User: The target is a FeoC domain-containing HTH-type transcriptional regulator from Legionellaceae. Where is this antibody Fv modelled to sit on it?

Target: MLLQIRDYIGRQGVVSTQQLAREFHLDLPALQPMLDLWVGKGIIRKCQEKANCQSTCFKCRIQSLEYYQYLS

Starting Fv: VH: QVQLLESGAELARPGASVKLSCKASGYTFTDYHIQWVRQRPGQGLEWIGAIDAEDGFTRYSQKFKGKATLTADTSSSTASMQLSSLASEDSAVYYCARSKIVMDYWGQGTSVTVSS VL: DIQMTQSPSSLSASLGGKVTITCKANQDINDSLAWYQHKPGKGPRLLIYYASTLQSGISSRFSGSGSGRDYSFSISNLEPEDAATYYCLQNFGRSLTFGGGTKLEIK

Structure prediction before any mutation:
Amino acid sequence: MLLQIRDYIGRQGVVSTQQLAREFHLDLPALQPMLDLWVGKGIIRKCQEKANCQSTCFKCRIQSLEYYQYLS
Amino acid sequence: QVQLLESGAELARPGASVKLSCKASGYTFTDYHIQWVRQRPGQGLEWIGAIDAEDGFTRYSQKFKGKATLTADTSSSTASMQLSSLASEDSAVYYCARSKIVMDYWGQGTSVTVSS
Amino acid sequence: DIQMTQSPSSLSASLGGKVTITCKANQDINDSLAWYQHKPGKGPRLLIYYASTLQSGISSRFSGSGSGRDYSFSISNLEPEDAATYYCLQNFGRSLTFGGGTKLEIK
């Protein structure tokens, strides 16, 4: 799973956590440690957010969109 | 010192294939990607694709899918690009570059000329 | 694919002067922008990455700025060796895209 997530991000260039959750049938708590590993290894980076989650917080949970970029 | 030494100039006929090589030295080959870029006469730079030297994972520009095939040989620290079904539009200078987050060292370029 | 519009396509400037080149992306690229110098017969040379970070060994006469979709690159105190073609590159999307290039002549 860990390598498949990396390779998917590499093919897409940039992905959201929602896109990854759908593609791999994972929830965010399961996904996050794997993303943190790849960030720590310098393989991906978390994109700088353009705005805080300014919509309602309960809507943010449904639409929690953090973006990760493959570094190459 | 980091060096990328590209293979010599190629002259080919339409429909042929060529294989360009890029030999890396002065760093750990498997720690980086090798990127390929071309420049057609009188035009700017175009990205072709990239290969992860560690495991052979490749990415291609949509324009070059089916045209370019990237490989890497860790035992010789050499990346290669095969260009197939050559046409006059493929006449260009082809560069390799290493990258981890950005292309930081480049080869000198290989000229490919396709003539009838 | 992300398109990069680089301007101007050419410019001429005097020794000791300053020039500025711009690149505009058709979407936000999150500072994933690099600037390259390219001289005939040589491979391109990395000057700046992440929009504003100067590459090791590159003169501080080169600088970059911008965010989102709009990025700028400047050369101060122009020297004869600065005559070259300059390119921006985005490396945010699934494909890498160069700007069209700017040919700088020193008169």
């Amino acid at each position: 799973m860990l390598l498949q997530i990396r390779d998917y991000i590499g093919r897409q260039g940039v992905v959201s956590t929602q896109q990854l959750a759908r593609e791999f049938h994972l929830d965010l708590p399961a996904l996050q440690p794997m993303l943190d590993l790849w960030v720590g290894k310098g393989i991906i980076r978390k994109c700088q957010e353009k705005a805080n989650c300014q919509s309602t917080c309960f809507k943010c949970r449904i639409q929690s969109l953090e973006y990760y970029q493959y570094l190459s | 010192q980091v060096q990328l030494l590209e293979s010599g100039a190629e002259l080919a006929r339409p429909g042929a294939s060529v294989k360009l090589s890029c030999k890396a030295s002065g760093y750990t080959f498997t720690d980086y990607h090798i990127q390929w870029v071309r420049q057609r006469p009188g035009q700017g730079l175009e990205w072709i694709g990239a290969i992860d030297a560690e495991d052979g994972f490749t990415r291609y520009s949509q324009k070059f899918k089916g045209k370019a095939t990237l490989t890497a040989d860790t035992s010789s620290s050499t990346a290669s690009m095969q260009l197939s079904s050559l046409a006059s539009e493929d006449s260009a200078v082809y560069y390799c570059a290493r990258s981890k987050i950005v292309m930081d060292y480049w080869g000198q370029g290989t000229s490919v000329t396709v003539s009838s | 694919d992300i398109q990069m519009t680089q301007s101007p396509s050419s410019l001429s400037a005097s020794l000791g002067g300053k020039v500025t080149i711009t690149c505009k992306a058709n979407q936000d690229i999150n500072d994933s922008l690099a600037w390259y110098q390219h001289k005939p017969g040589k491979g391109p040379r990395l000057l700046i990455y992440y929009a504003s970070t100067l590459q090791s060994g590159i003169s501080s006469r080169f600088s970059g700025s911008g965010s989102g979709r709009d990025y700028s690159f400047s050369i101060s105190n122009l020297e004869p060796e600065d005559a070259a073609t300059y390119y921006c590159l985005q490396n945010f999307g699934r494909s890498l895209t160069f700007g069209g290039g700017t040919k700088l002549e020193i008169k």

Model: The site spans the target's helix around Arg6 to Arg11, strand residues including Val14, Arg45, Gln69 and Tyr70, and the chain's end at Leu71 and Ser72. Every structure here is predicted, and every outcome comes from scoring those modelled interfaces, not from measurement. Numbering runs sequentially along each chain, without an antibody scheme.

User: What does VL p.Leu96Tyr do?

Model: This mutant ranks worse than the start, which remains the current lead. In CDR-L3, Leu96 has no consistent target contact, and the tyrosine mutant cannot be placed reliably, so the contacts leave the drop unexplained.

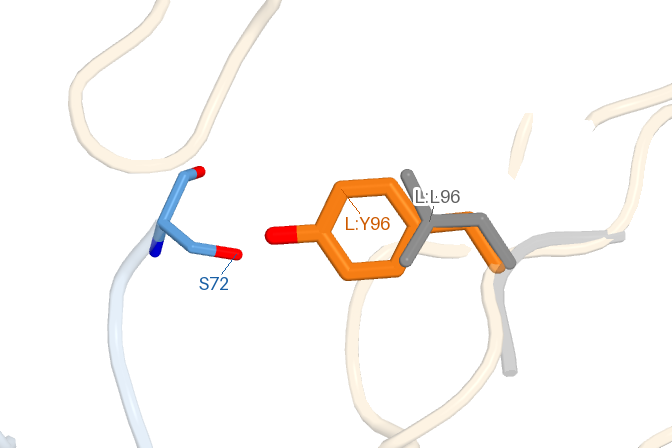
VL p.Leu96Tyr is overlaid on the earlier pose near target Ser72, with the old side chain gray, the new one orange and the target blue. In every panel, a dashed line is a polar contact in that particular model; the discussion ignores those that don't recur across predictions.

User: What about VH p.Asp52Pro and p.Ser99Ala with VL p.Arg94Lys?

Model: Predicted binding is stronger, and all three mutations carry forward. In CDR-L3, Lys94 rests against target Gln12, which arginine only grazes. In CDR-H2, Pro52 drops a marginal contact with target Tyr70, while Ala99 in CDR-H3 skims target Ser72 just as serine does. Elsewhere, VH Gln35 gains a hydrogen bond to the Ser72 backbone, and VL Asn30 loses its packing against target Gln48. No single mutation can take the credit.

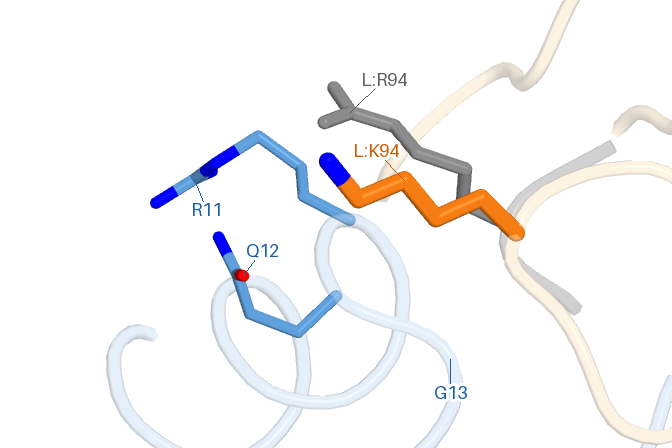
VL p.Arg94Lys is shown with target Arg11, Gln12 and Gly13.

User: How do VL p.Asn30His, p.Tyr50His and p.Gly93Met fare together?

Model: They rank far worse than the current lead. Asn30 in CDR-L1 hydrogen-bonds to target Arg45 and the Gln48 backbone and lies against Cys47. Tyr50 in CDR-L2 also leans on Arg45, and Gly93 in CDR-L3 brushes target Gly13. The mutant has no dependable placement. Disturbing two partners of Arg45 may be costly, though the added methionine could matter too.

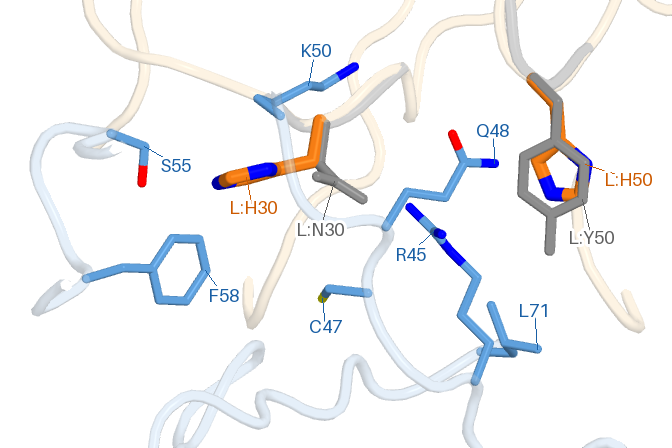
VL p.Asn30His and p.Tyr50His are overlaid on the earlier pose near target Arg45, Cys47 and Gln48.

User: And VH p.Ala99Thr with VL p.Phe92Met?

Model: The pair is predicted to destabilize the complex greatly. VH Ala99 only grazes target Ser72, whereas Phe92 in CDR-L3 nestles against target Val14, Cys47 and Gln69. The new contacts are uncertain. Flexible methionine may fill the ring's space poorly, but branched threonine could also disturb CDR-H3.

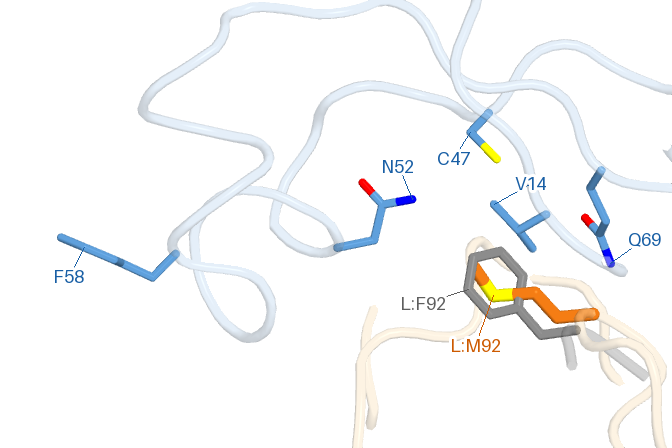
VL p.Phe92Met appears with target Val14, Cys47 and Gln69.

User: What happens with VL p.Asn30Ser?

Model: Predicted binding is much weaker, and no clear binding arrangement emerges. Serine is polar but shorter, so it may fail to span target Arg45, Cys47 and Gln48 as asparagine does.

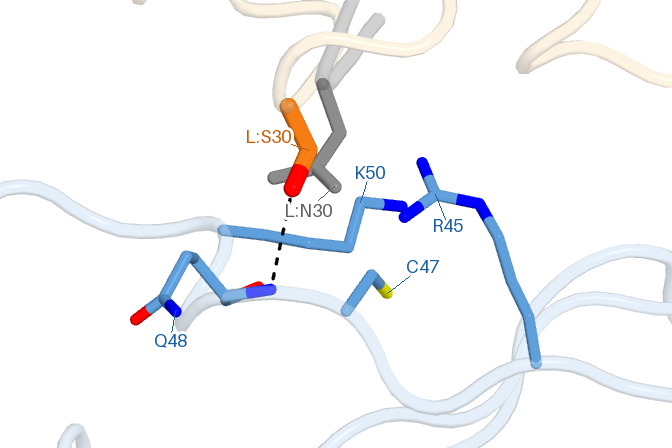
VL p.Asn30Ser is shown beside target Arg45, Cys47, Gln48 and Lys50.

User: And VH p.Phe57Gln?

Model: It is far inferior by the score. Phe57 in CDR-H2 lies across Asp7, Gly10 and Arg11 of the target helix, while the mutant's placement is unresolved. Glycine leaves a shallow patch on a helix, which probably suits a flat ring better than a flexible amide.

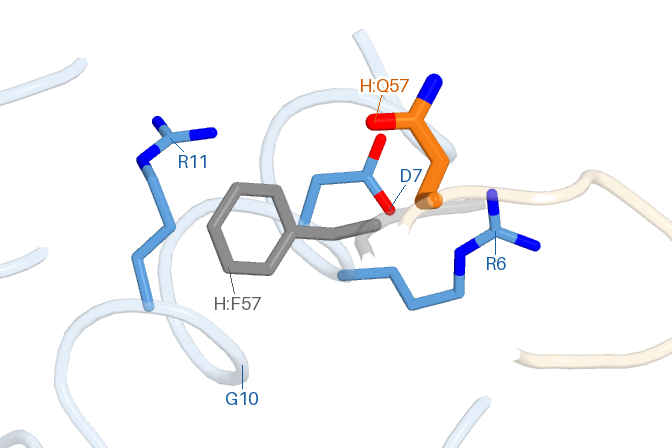
VH p.Phe57Gln is overlaid on the earlier pose near target Arg6, Asp7, Gly10 and Arg11.

User: How does VL p.Asn30Asp compare?

Model: It ranks about the same, so the current lead keeps asparagine. Similarly shaped aspartate preserves the backbone-mediated hydrogen bonds with target Arg45 and Gln48, sits against Cys47 and Gln48, and forms salt bridges with Arg45 and Lys50. VL Asp28 also pairs with Lys50. The cost of pulling these charges away from water may offset their attraction.

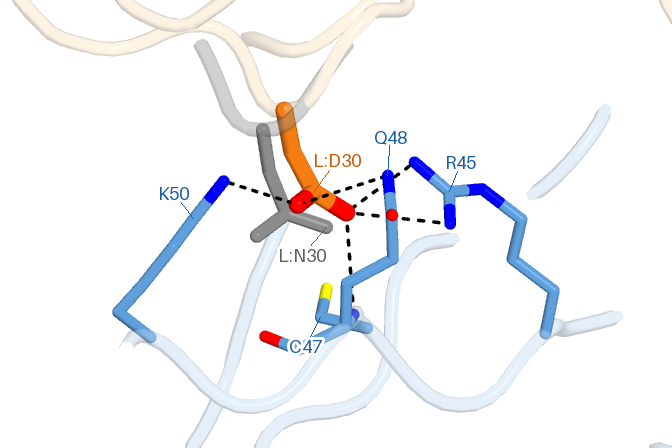
VL p.Asn30Asp appears with target Arg45, Cys47, Gln48 and Lys50.

User: What does VH p.His33Thr do?

Model: This mutant ranks much worse. His33 in CDR-H1 hydrogen-bonds to target Tyr70 and presses against both Tyr70 and Ser72. Threonine yields no trustworthy model of the complex and is probably too short to do both jobs.

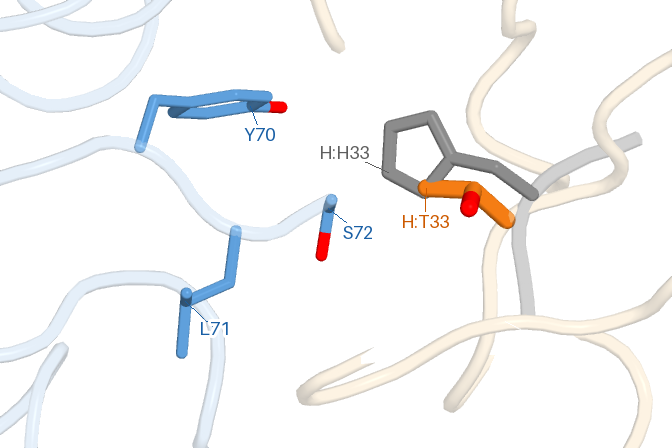
VH p.His33Thr is shown with target Tyr70, Leu71 and Ser72.

User: And VH p.Gly56Asn?

Model: Predicted binding is essentially unchanged, and glycine stays. Either residue at this CDR-H2 position only skims target Arg6 and Asp7, suggesting a peripheral role. Neighbouring VH Phe57 gains contact with target Tyr70, without evident benefit.

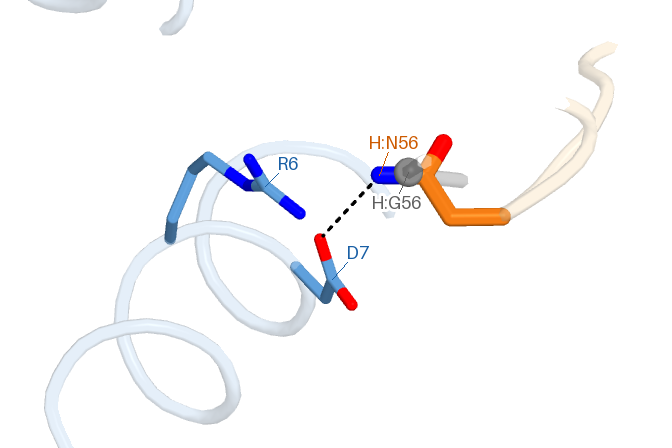
VH p.Gly56Asn appears beside target Arg6 and Asp7.

User: What about VL p.Phe92Leu?

Model: By the score, it is inferior to the current lead. Leucine remains hydrophobic, but the mutant cannot be positioned with confidence. The target surface formed by Val14, Cys47 and Gln69 seems to prefer phenylalanine's broad face to a smaller, branched side chain.

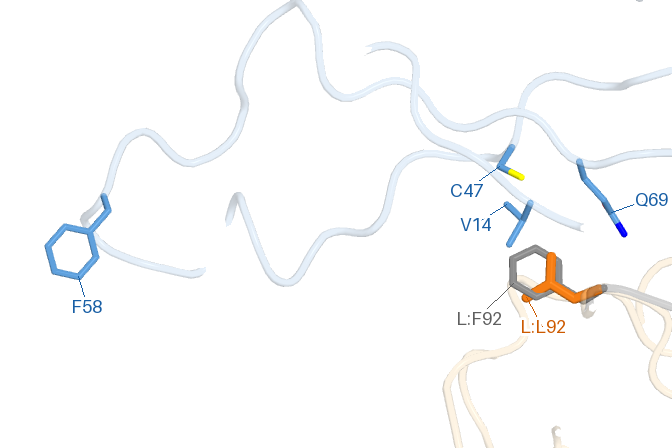
VL p.Phe92Leu is shown with target Val14, Cys47, Phe58 and Gln69.

User: How does VL p.Asn30Phe fare?

Model: It is predicted to destabilize the complex severely, leaving the binding geometry uncertain. Phenylalanine cannot replace asparagine's side-chain hydrogen bonding around target Arg45 and Gln48, and it may crowd them. Alongside serine and aspartate, this suggests that both size and polarity matter here.

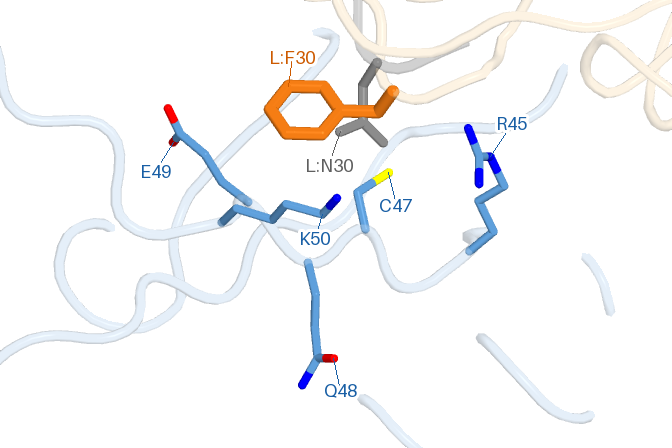
VL p.Asn30Phe appears with target Arg45, Cys47, Gln48, Glu49 and Lys50.

User: And VH p.Asp55Asn?

Model: Predicted binding is far weaker. In the current lead, Asp55 of CDR-H2 hydrogen-bonds through its backbone to target Arg6. Asparagine could do likewise, and the mutant has no reliable placement, so that contact does not explain the loss. The starting design's salt bridge between Asp55 and Arg6 suggests that the negative charge matters.

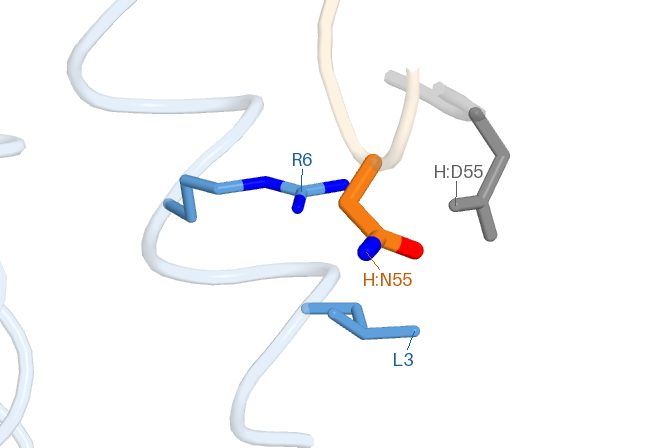
VH p.Asp55Asn is overlaid on the earlier pose near target Leu3 and Arg6.

User: What happens with VH p.His33Asn and p.Gly56Asp plus VL p.Ser32Gly?

Model: The combination ranks far worse. It removes the VH His33 ring that meets target Tyr70 and Ser72, replaces the CDR-L1 serine that hydrogen-bonds to target Arg45 and Gln69, and adds negative charge near target Asp7. The new interface is unresolved, and any of these could contribute.

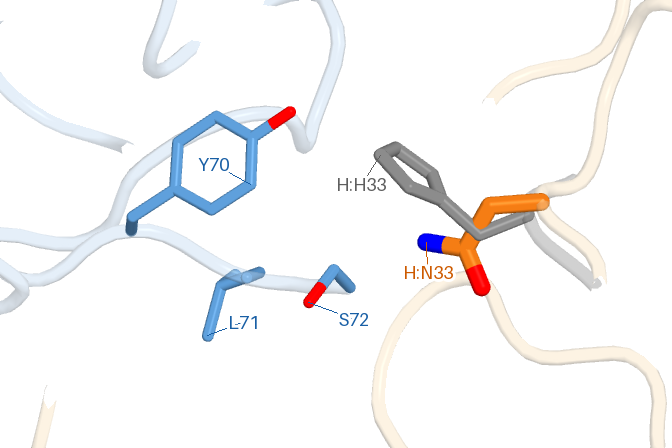
VH p.His33Asn is overlaid on the earlier pose near target Tyr70, Leu71 and Ser72.

User: What about VH p.Ile101Ala with VL p.Leu96Tyr?

Model: This mutant is superior by the score and becomes the current lead. Where Ile101 in CDR-H3 only brushes target Ser72, alanine makes a backbone-to-backbone hydrogen bond with it and settles against target Leu71. VL Tyr96, unlike leucine, lies against Ser72 and hydrogen-bonds to its backbone. VH Arg59 trades its bond to Ser72 for bonds to the backbones of target Gly10 and Arg11, and VH Phe57 loses contact with target Asp7.

Tyrosine alone ranks worse in the starting design, so the smaller alanine may make room for it around the target's tail. The mutations already carried forward could also play a part.

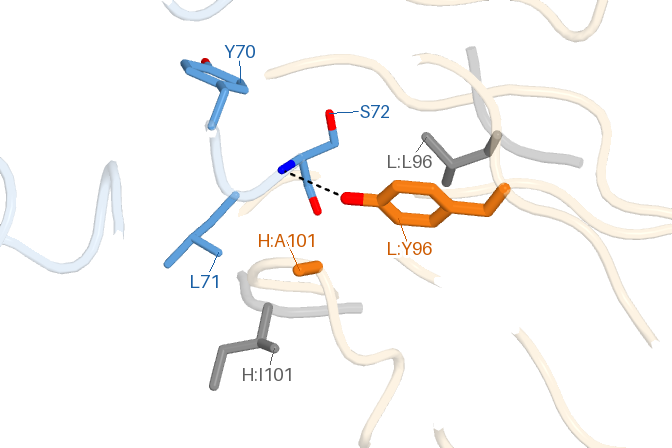
VH p.Ile101Ala and VL p.Leu96Tyr are shown with target Tyr70, Leu71 and Ser72.

User: How does VH p.Phe57Leu compare?

Model: Its predicted binding is much weaker. Phenylalanine covers target Gly10 and Arg11, whereas leucine gives no settled arrangement. Since glutamine also fares badly, the helix appears to favor ring shape over hydrophobicity alone.

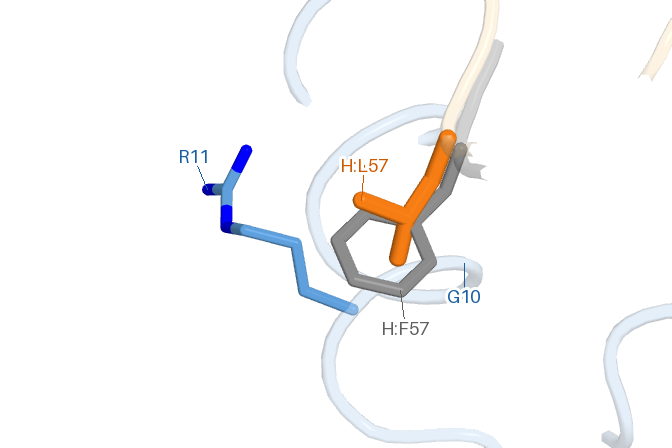
VH p.Phe57Leu is overlaid on the earlier pose near target Gly10 and Arg11.

User: And VH p.Pro52Leu?

Model: It is predicted to stabilize the complex and joins the current lead. Proline has no persistent target contact, but leucine reaches target Arg6, plausibly along its hydrocarbon stem. VH Asp55 regains its salt bridge with Arg6, and VH His33 adds a hydrogen bond to the target's Leu71 backbone. VH Phe57 shifts from target Arg11 to Asp7, while VH Arg59 loses its bond to Arg11. Leucine may help by holding Arg6 near its acidic partner.

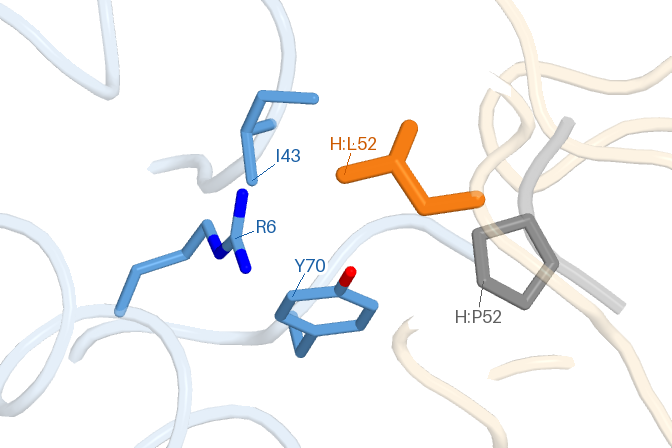
VH p.Pro52Leu appears with target Arg6, Ile43 and Tyr70.

User: Which design is best overall?

Model: The current lead, which ranks far better than the start and has a confidently predicted interface. Relative to the start, it carries VH p.Asp52Leu, p.Ser99Ala and p.Ile101Ala, with VL p.Arg94Lys and p.Leu96Tyr.

Final Fv: VH: QVQLLESGAELARPGASVKLSCKASGYTFTDYHIQWVRQRPGQGLEWIGAILAEDGFTRYSQKFKGKATLTADTSSSTASMQLSSLASEDSAVYYCARAKAVMDYWGQGTSVTVSS VL: DIQMTQSPSSLSASLGGKVTITCKANQDINDSLAWYQHKPGKGPRLLIYYASTLQSGISSRFSGSGSGRDYSFSISNLEPEDAATYYCLQNFGKSYTFGGGTKLEIK

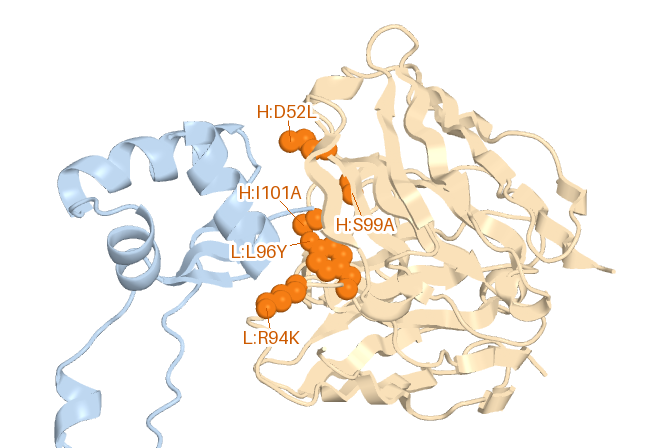
The final complex shows the target in pale blue, the binder in pale orange and side chains that differ from the start as orange spheres.

User: What does this target want from a binder?

Model: Along the target helix, the predictions favor an aromatic VH Phe57 over Gly10, with hydrophobic VH Leu52 and acidic VH Asp55 meeting Arg6. Around target Tyr70 to Ser72, they favor VH His33's hydrogen-bonding ring and small VH Ala101 paired with VL Tyr96. On the target's strands, they favor VL Phe92's ring against Val14 and Gln69, and asparagine or aspartate at VL position 30 beside Arg45.

They argue against replacing either phenylalanine with a nonaromatic residue, shrinking VH His33, neutralizing VH Asp55, or making VL position 30 shorter or bulkier. Extra salt bridges need not improve predicted binding, and a mutation that ranks poorly alone can still belong in a favorable combination.